Changes to a minibinder against a GST N-terminal domain-containing protein

The target was a GST N-terminal domain-containing protein from Acalyptratae, possibly represented by just one domain.

Target sequence: MSAPILYYDDRSPPVRSCLMLIKMLNINVELRFVDLFKGAQFDKDFLALNPQHSVPTLVHNELLLTDSHVILIHLAEHFDEAGKWWPKEYADRMKVFNRLFFECSFLFRRDSDLMVLSRRVNCKL

Starting binder, 65 residues: MEEIEKAFAEFFPDMSPEKREVLRKLLKKIAEELGEPVMRALAFALGEIVYYADDPKEVLRELDN

Here is the predicted structure of the unmutated complex.
């Protein structure tokens, strides 16, 4: 199984969420730094990979994942051998999705902060 | 729960005490309502959401609906 590649800048809170899980599960991940303060997210090669120019970006088994919550689920599904961080039971997985999507939908329903939340959750910084 | 709190202390050292307390209460409520395995799967995503929240107490009130 190939190692996942994580494009990161640890100043980004969504990246930090992914790094926490990687450490907790001791996942062998290839880390590639994208210096957000220097604008590296706009480099030609990175834009070709991820036109949304965001971190975290995960590449694993030909999948490209650009949302930190999706990345967390993917890493837990593939690397949580003990079943500590991702439930094996179907009903429990559905409860996780139901609660997670409720939080996202609640924030979307609200208001003028929709664009601000999108930036924070899928943060370029 | 201690494991999760230690992780946030390491990776989110700038999280305010108020946000840490909100996260702790939120995760306890989820564990009570939905079970420990569901709470653990949500912990990092919910911590990120609480970290960004302008009013972290609003996130807690969502559970009381």
């Amino acid at each position: 199984m190939s190692a996942p590649i994580l494009y990161y800048d640890d100043r980004s809170p969504p990246v930090r969420s992914c790094l926490m899980l990687i450490k907790m599960l001791n996942i062998n991940v290839e880390l590639r730094f994208v210096d957000l303060f220097k604008g590296a997210q706009f480099d030609k090669d990175f834009l070709a990979l991820n036109p949304q120019h965001s971190v975290p970006t995960l590449v694993h088994n030909e999948l490209l994942l650009t949302d930190s919550h999706v990345i967390l689920i993917h890493l837990a599904e593939h690397f949580d051998e003990a079943g500590k961080w991702w439930p094996k039971e179907y009903a429990d997985r559905m409860k996780v999705f139901n609660r997670l999507f409720f939080e996202c939908s609640f924030l979307f329903r609200r208001d003028s902060d929709l664009m601000v939340l999108s930036r924070r959750v899928n943060c370029k910084l | 729960m201690e494991e999760i709190e230690k992780a946030f202390a390491e990776f989110f050292p700038d999280m305010s005490p108020e946000k840490r307390e909100v996260l702790r209460k939120l995760l306890k409520k989820i564990a009570e309502e939905l079970g420990e395995p569901v709470m653990r799967a949500l912990a990092f995503a919910l911590g990120e959401i609480v970290y960004y929240a302008d009013d972290p107490k609003e996130v807690l009130r969502e559970l009381d609906n």

The site was mostly helical. It took in the target's stretch from Pro13 to Met24, a loop around Trp85, and a surface bearing His69, Leu72, Val96, Arg99, Leu100 and Glu103. The binder met it mainly through its first and third helices. All structures and shifts in binding described here were computed, not measured.

Mutant 1. The binder's glutamate 3 was changed to valine and leucine 63 to glutamine. Glu3, in the first helix, had touched the target's Met24 and Trp85 and formed a salt bridge with Lys84; Leu63, in the fourth, had rested on Arg99. Predicted affinity was essentially unchanged, and the starting design remained the current lead. Val3 kept the packing without the salt bridge, while Gln63 added a hydrogen bond to Arg99, so loss and gain may have cancelled.

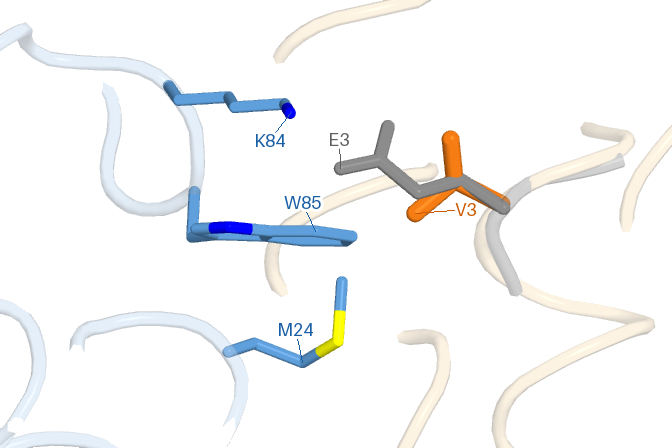
Glutamate 3 to valine near the target's Met24, Lys84 and Trp85, with the old side chain gray, the new one orange and target residues blue. The close-ups each come from a single predicted structure, whose polar contacts are dashed; the text counts only contacts that most of the models share.

Mutant 2. Arginine 40, which lay against the target's Trp85 from the third helix, was changed to lysine. The modelled interaction held steady, and the change was not kept. Lys40 also packed on Trp85, suggesting that either long, positive side chain suited this spot.

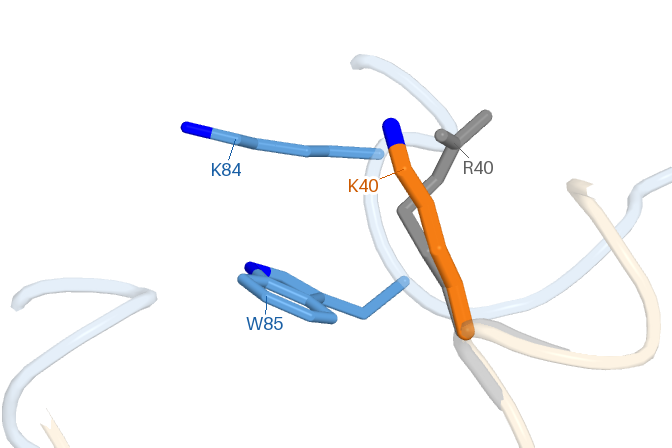
Arginine 40 to lysine beside the target's Lys84 and Trp85.

Mutant 3. Two changes were made, glutamate 10 to glutamine and phenylalanine 12 to tyrosine. Glu10 had formed a salt bridge with the target's Lys23, and Phe12, in a loop, had packed against Pro13, Arg16 and Met20. This mutant was predicted to bind worse and was dropped. Gln10 only grazed Lys23, while Tyr12 hydrogen-bonded to Ser17 and the Pro13 backbone. Either the lost charge pair or the added hydroxyl could have been responsible.

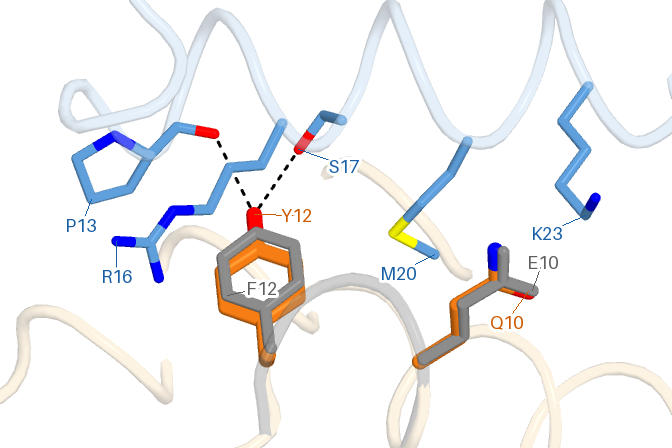
Phenylalanine 12 to tyrosine and glutamate 10 to glutamine, with the target's Pro13, Arg16, Ser17, Met20 and Lys23.

Mutant 4. Tyrosine 52, in the third helix and touching the target's Pro13 and Pro14, was changed to lysine. Predicted affinity increased, and this mutant became the current lead. Lys52 touched only Pro13 and formed no new polar bond, so the contacts did not explain the gain.

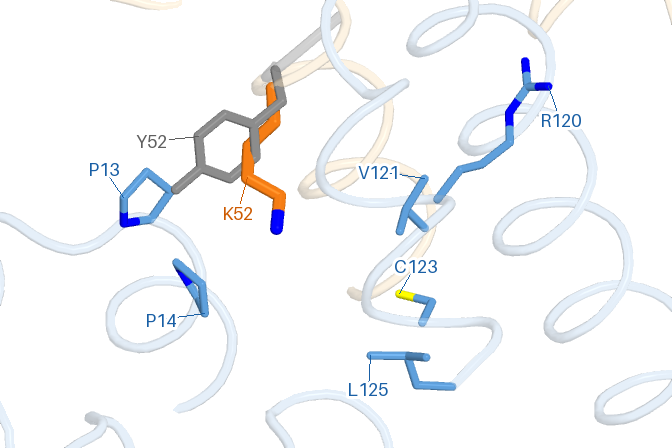
Tyrosine 52 to lysine, with the target's Pro13, Pro14, Arg120, Val121, Cys123 and Leu125.

Mutant 5. Phenylalanine 12 to tyrosine was tried alone, replacing the ring that sat on the target's Pro13, Arg16 and Met20. The modelled interface deteriorated, and Phe12 stayed. Tyr12 again hydrogen-bonded to the Pro13 backbone, but the binder's Phe44 lost contact with the target's Leu72, and Glu48 lost its bond to Ser68. Accommodating the hydroxyl probably disturbed the neighbouring fit.

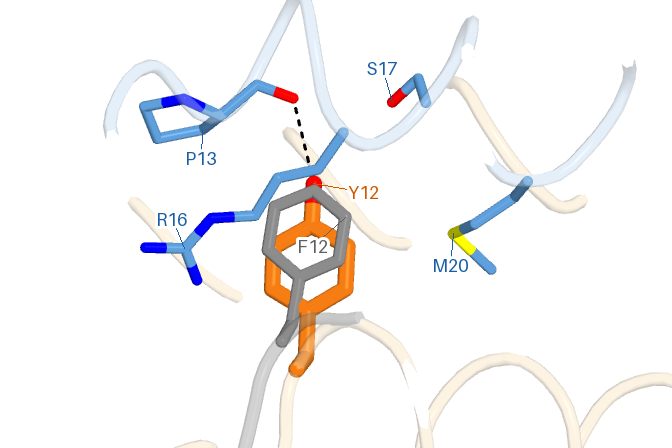
Phenylalanine 12 to tyrosine among the target's Pro13, Arg16, Ser17 and Met20.

Mutant 6. Glutamate 3 to valine was paired with phenylalanine 11 to histidine. Glu3 had contacted the target's Met24, Lys84 and Trp85, and Phe11, also in the first helix, had covered Leu19, Met20 and Lys23. The modelled interaction got weaker, so neither change was kept. Val3 again gave up the salt bridge. His11 packed on the same residues as Phe11 but lost a backbone hydrogen bond to Arg16. Since Val3 had been tolerated in mutant 1, the more polar ring on a greasy patch was the likelier cause, though this was not isolated.

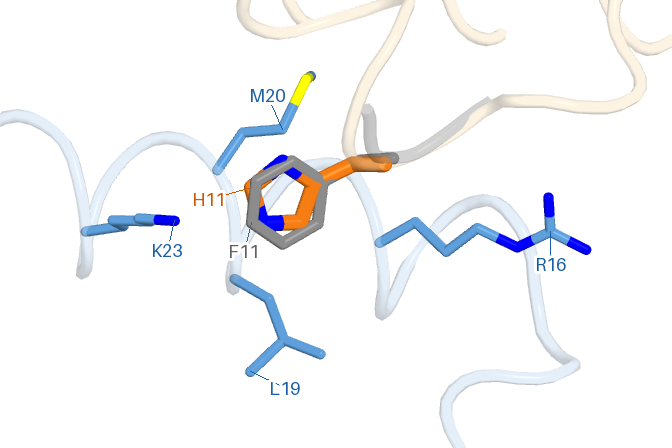
Phenylalanine 11 to histidine beside the target's Arg16, Leu19, Met20 and Lys23.

Mutant 7. In the third helix, valine 38 was changed to phenylalanine and phenylalanine 44 to tyrosine. Val38 had touched the target's Asp92, Lys95 and Val96, and Phe44 had nestled among Met20, Leu21, Met24, Leu72 and Trp85. Predicted affinity decreased sharply, and the pair was discarded. No reliable bound arrangement emerged, so new contacts could not be read. Crowding at position 38 and a hydroxyl in the hydrophobic pocket were both plausible causes.

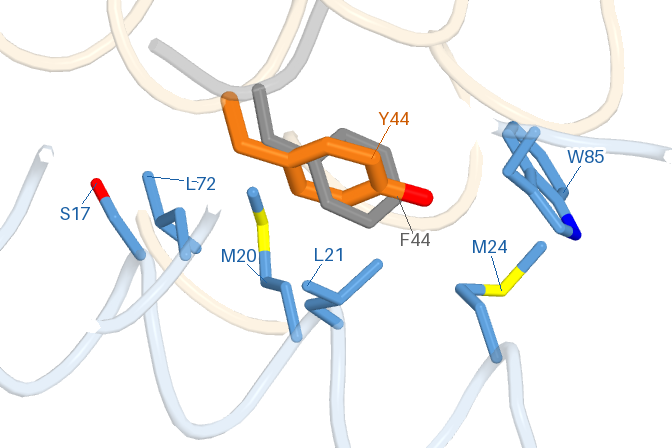
Phenylalanine 44 to tyrosine, with the target's Ser17, Met20, Leu21, Met24, Leu72 and Trp85.

Mutant 8. Glutamate 58, which just brushed the target's Phe106 from the fourth helix, was changed to tyrosine. The mutant was predicted to bind about as well as the current lead, which stayed in place. Tyr58 packed against Phe106 and Arg110, but extra contact at this margin apparently added little.

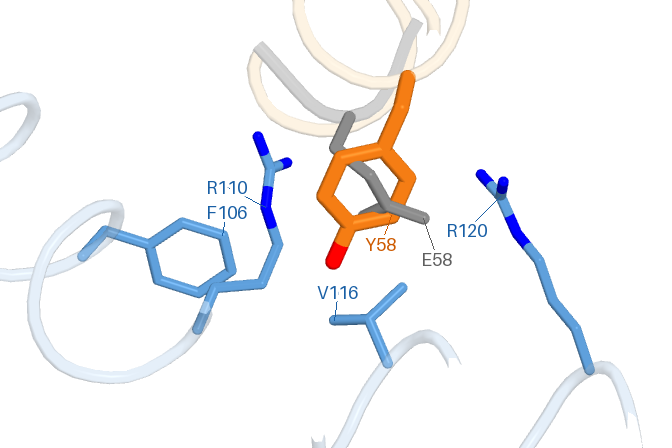
Glutamate 58 to tyrosine near the target's Phe106, Arg110, Val116 and Arg120.

Mutant 9. Glutamate 48 was changed to glutamine. From the third helix, Glu48 had touched the target's Pro14 and hydrogen-bonded to Ser17 and Ser68. Predicted affinity hardly moved, and Glu48 was retained. Gln48 kept the Pro14 contact and the Ser68 bond and touched His69, while Ser17 bonded to the binder's Phe44 backbone instead. The negative charge seemed dispensable.

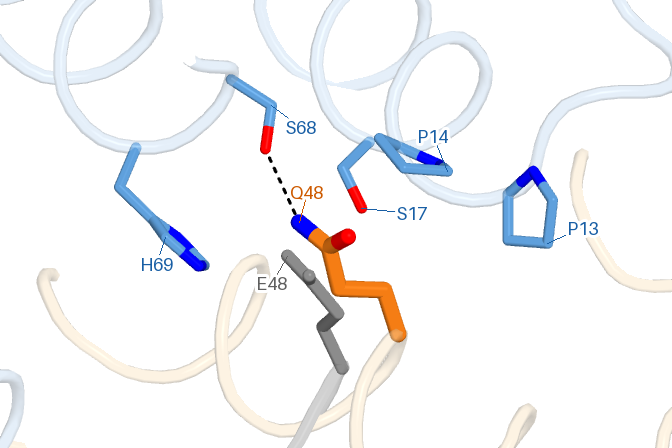
Glutamate 48 to glutamine, with the target's Pro13, Pro14, Ser17, Ser68 and His69.

Mutant 10. Isoleucine 30, a second-helix residue in marginal contact with the target's Arg99, was changed to tyrosine. The modelled interaction stayed about level, and the change was set aside. Tyr30 hydrogen-bonded to Arg99 and Glu103, but the binder's Ala45 and Leu46 lost their contacts with His69 and Glu103, respectively, perhaps offsetting the new bonds.

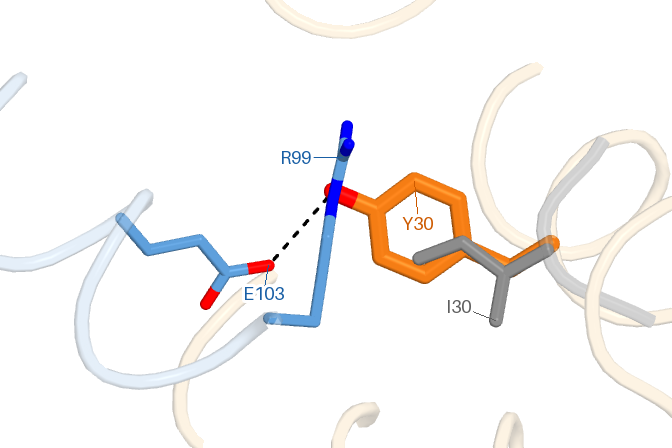
Isoleucine 30 to tyrosine beside the target's Arg99 and Glu103.

Mutant 11. Phenylalanine 44, in the pocket lined by the target's Met20, Leu21, Met24, Leu72 and Trp85, was changed to tryptophan. Predicted affinity decreased, and Phe44 stayed. Trp44 lost the Met24 contact, and the binder's Glu48 and Leu63 came away from Ser68 and Arg99. The pocket probably fitted a plain phenyl ring better than a larger one.

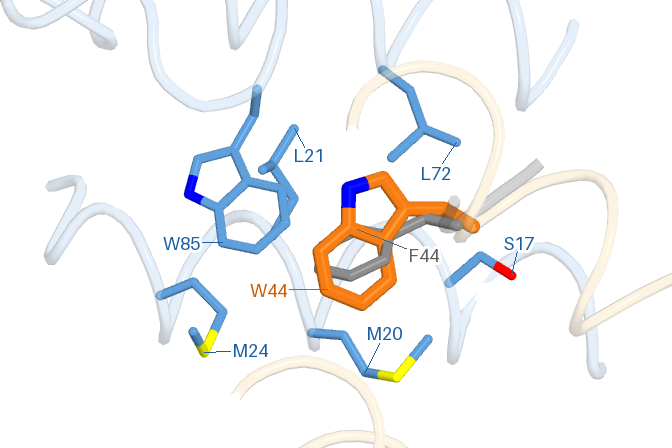
Phenylalanine 44 to tryptophan among the target's Ser17, Met20, Leu21, Met24, Leu72 and Trp85.

Mutant 12. Isoleucine 30 to methionine was combined with arginine 40 to phenylalanine. Ile30 had scarcely reached the target's Arg99; in the current lead, Arg40 packed on Lys84 and Trp85 and hydrogen-bonded to the Lys84 backbone. The modelled interface deteriorated, and both changes were dropped. Met30 packed on Arg99, while Phe40 kept only Trp85. Losing a hydrogen-bond donor beside the target's loop may have mattered, but the two changes were not separated.

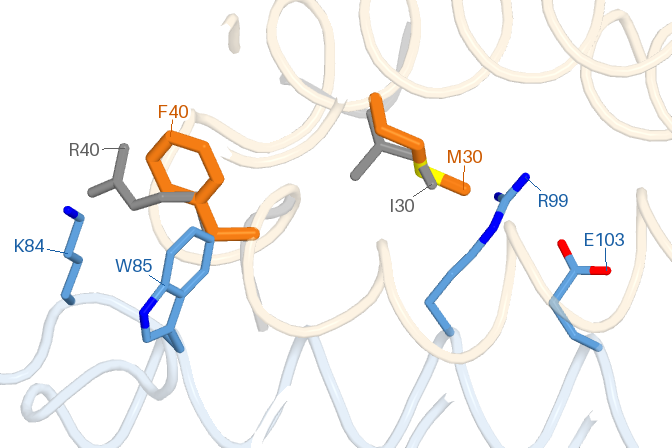
Arginine 40 to phenylalanine and isoleucine 30 to methionine, with the target's Lys84, Trp85, Arg99 and Glu103.

Mutant 13. Phenylalanine 11 was changed to alanine and leucine 26 to arginine. Phe11 had spanned the target's Leu19, Met20 and Lys23, whereas Leu26, in the second helix, had hardly met Arg99. The pair was predicted to bind worse and was not kept. Ala11 reached only Met20. Arg26 formed a salt bridge with Glu103 but sat close to the like-charged Arg99. Lost packing, repulsion or both could have outweighed the new bridge.

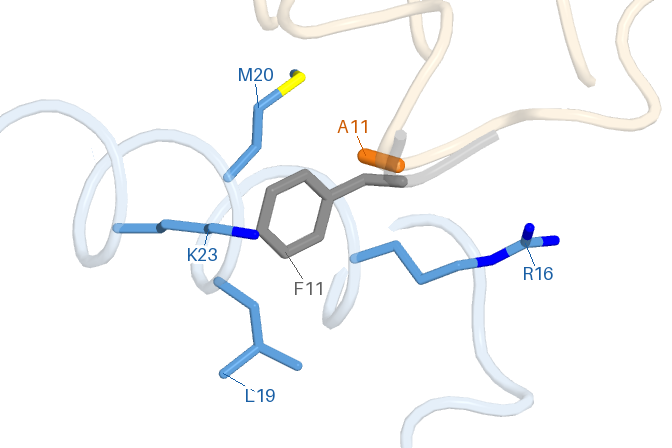
Phenylalanine 11 to alanine beside the target's Arg16, Leu19, Met20 and Lys23.

Mutant 14. Leucine 42 to tryptophan and glutamate 48 to proline were made together in the third helix. Leu42 had packed on the target's Val96, Arg99 and Leu100, and Glu48 had touched Pro14 and bonded to Ser17 and Ser68. Predicted affinity was much the same, leaving the current lead in place. Trp42 kept the leucine's partners, and Pro48 rested on Pro13 and Ser17 without the side-chain hydrogen bonds. Both positions appeared tolerant, unless opposing effects had cancelled.

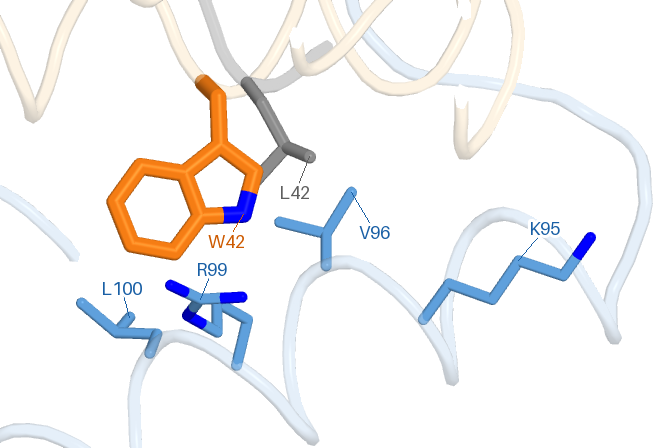
Leucine 42 to tryptophan near the target's Lys95, Val96, Arg99 and Leu100.

Mutant 15. Alanine 45, a third-helix residue touching only the target's His69, was changed to histidine. The modelled interaction got stronger, making this the current lead, with Lys52 carried along. His45 hydrogen-bonded to His69 and packed against it as well as Leu72, Ile73 and Leu100. The ring probably filled space that alanine had left empty while supplying a polar partner for His69.

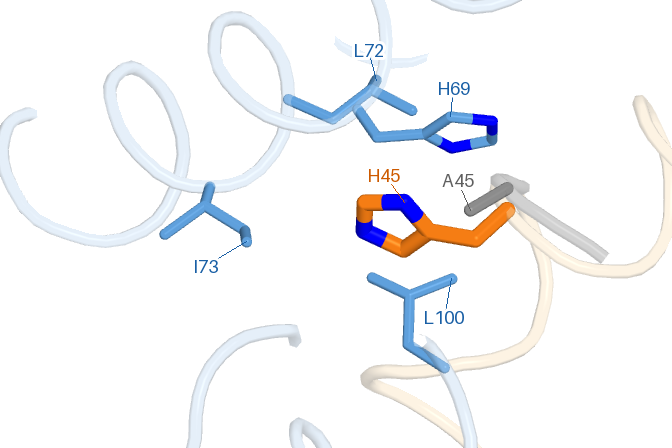
Alanine 45 to histidine among the target's His69, Leu72, Ile73 and Leu100.

Mutant 16. Isoleucine 30 was changed to threonine and isoleucine 49 to lysine. Ile30 had lain at the fringe of the target's Arg99, and Ile49, in the third helix, had packed on His69 and Leu107. The modelled interface improved, and both changes passed into the current lead. Thr30 made no lasting target contact. Lys49 formed a salt bridge with Glu103 despite the nearby Arg99, and the binder's His45 gained a hydrogen bond to Glu103 too. These interactions offered a plausible reason, although neither change was tested alone.

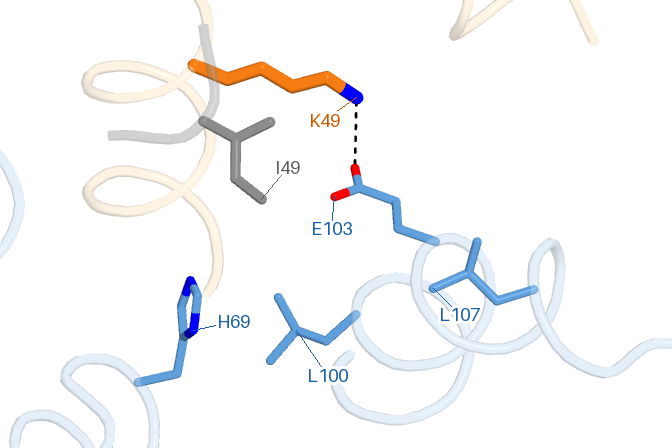
Isoleucine 49 to lysine, with the target's His69, Leu100, Glu103 and Leu107.

Mutant 17. Phenylalanine 11 to leucine was paired with aspartate 14 to tryptophan. Phe11 had rested on the target's Leu19, Met20 and Lys23, and Asp14, in a loop, had formed a salt bridge with Arg16. The mutant was predicted to bind far worse and was discarded. Leu11 touched only Met20, Trp14 merely skimmed Arg16, and the binder's Phe12 lost Pro13. Removing aromatic packing and a charge pair together probably loosened this end of the interface.

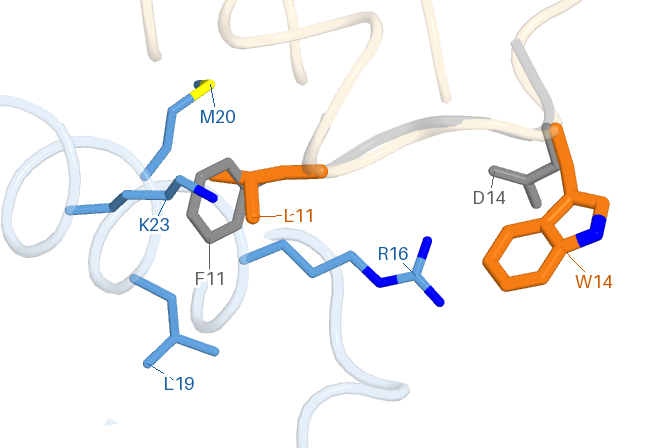
Phenylalanine 11 to leucine and aspartate 14 to tryptophan, with the target's Arg16, Leu19, Met20 and Lys23.

The best design overall was mutant 16, carrying tyrosine 52 to lysine, alanine 45 to histidine, isoleucine 30 to threonine and isoleucine 49 to lysine. It was predicted to bind far better than the starting design, and its interface was modelled with confidence.

Final sequence: MEEIEKAFAEFFPDMSPEKREVLRKLLKKTAEELGEPVMRALAFHLGEKVYKADDPKEVLRELDN

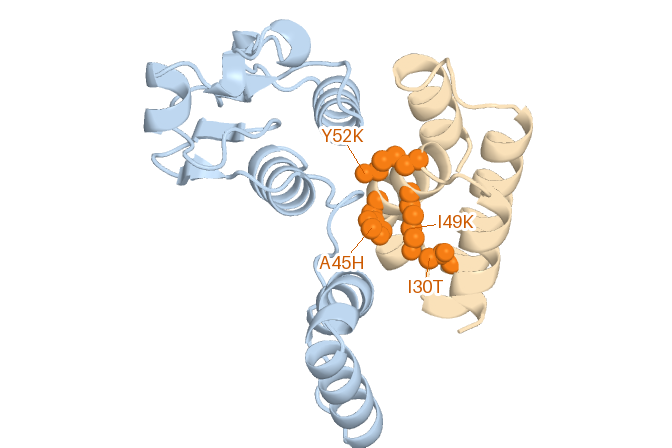
The whole final complex, with the target pale blue, the binder pale orange and side chains that differ from the start as orange spheres.

For this target, the predictions favored plain phenyl rings around its Met20: the binder's Phe44 in the pocket with Leu21, Met24, Leu72 and Trp85, Phe12 against Pro13 and Arg16, and Phe11 across Leu19 and Lys23. The support for Phe11 came only from paired changes. They also favored histidine at binder position 45, able to pack and hydrogen-bond at the target's His69, lysine at 52 and, together with Thr30, lysine at 49 facing Glu103.

The best model retained hydrophobic Val38 and Leu42 on the target's Val96, a long positive side chain at 40 beside Trp85, and acidic residues at 10 and 14 opposite Lys23 and Arg16, though their separate contributions were not established. Position 48 seemed permissive, and added contacts from Tyr30 or Tyr58 brought no predicted gain. The predictions argued against a hydroxyl on the ring at 12, a larger ring at 44, and combinations that shrank Phe11 or enlarged positions 38 and 44 together.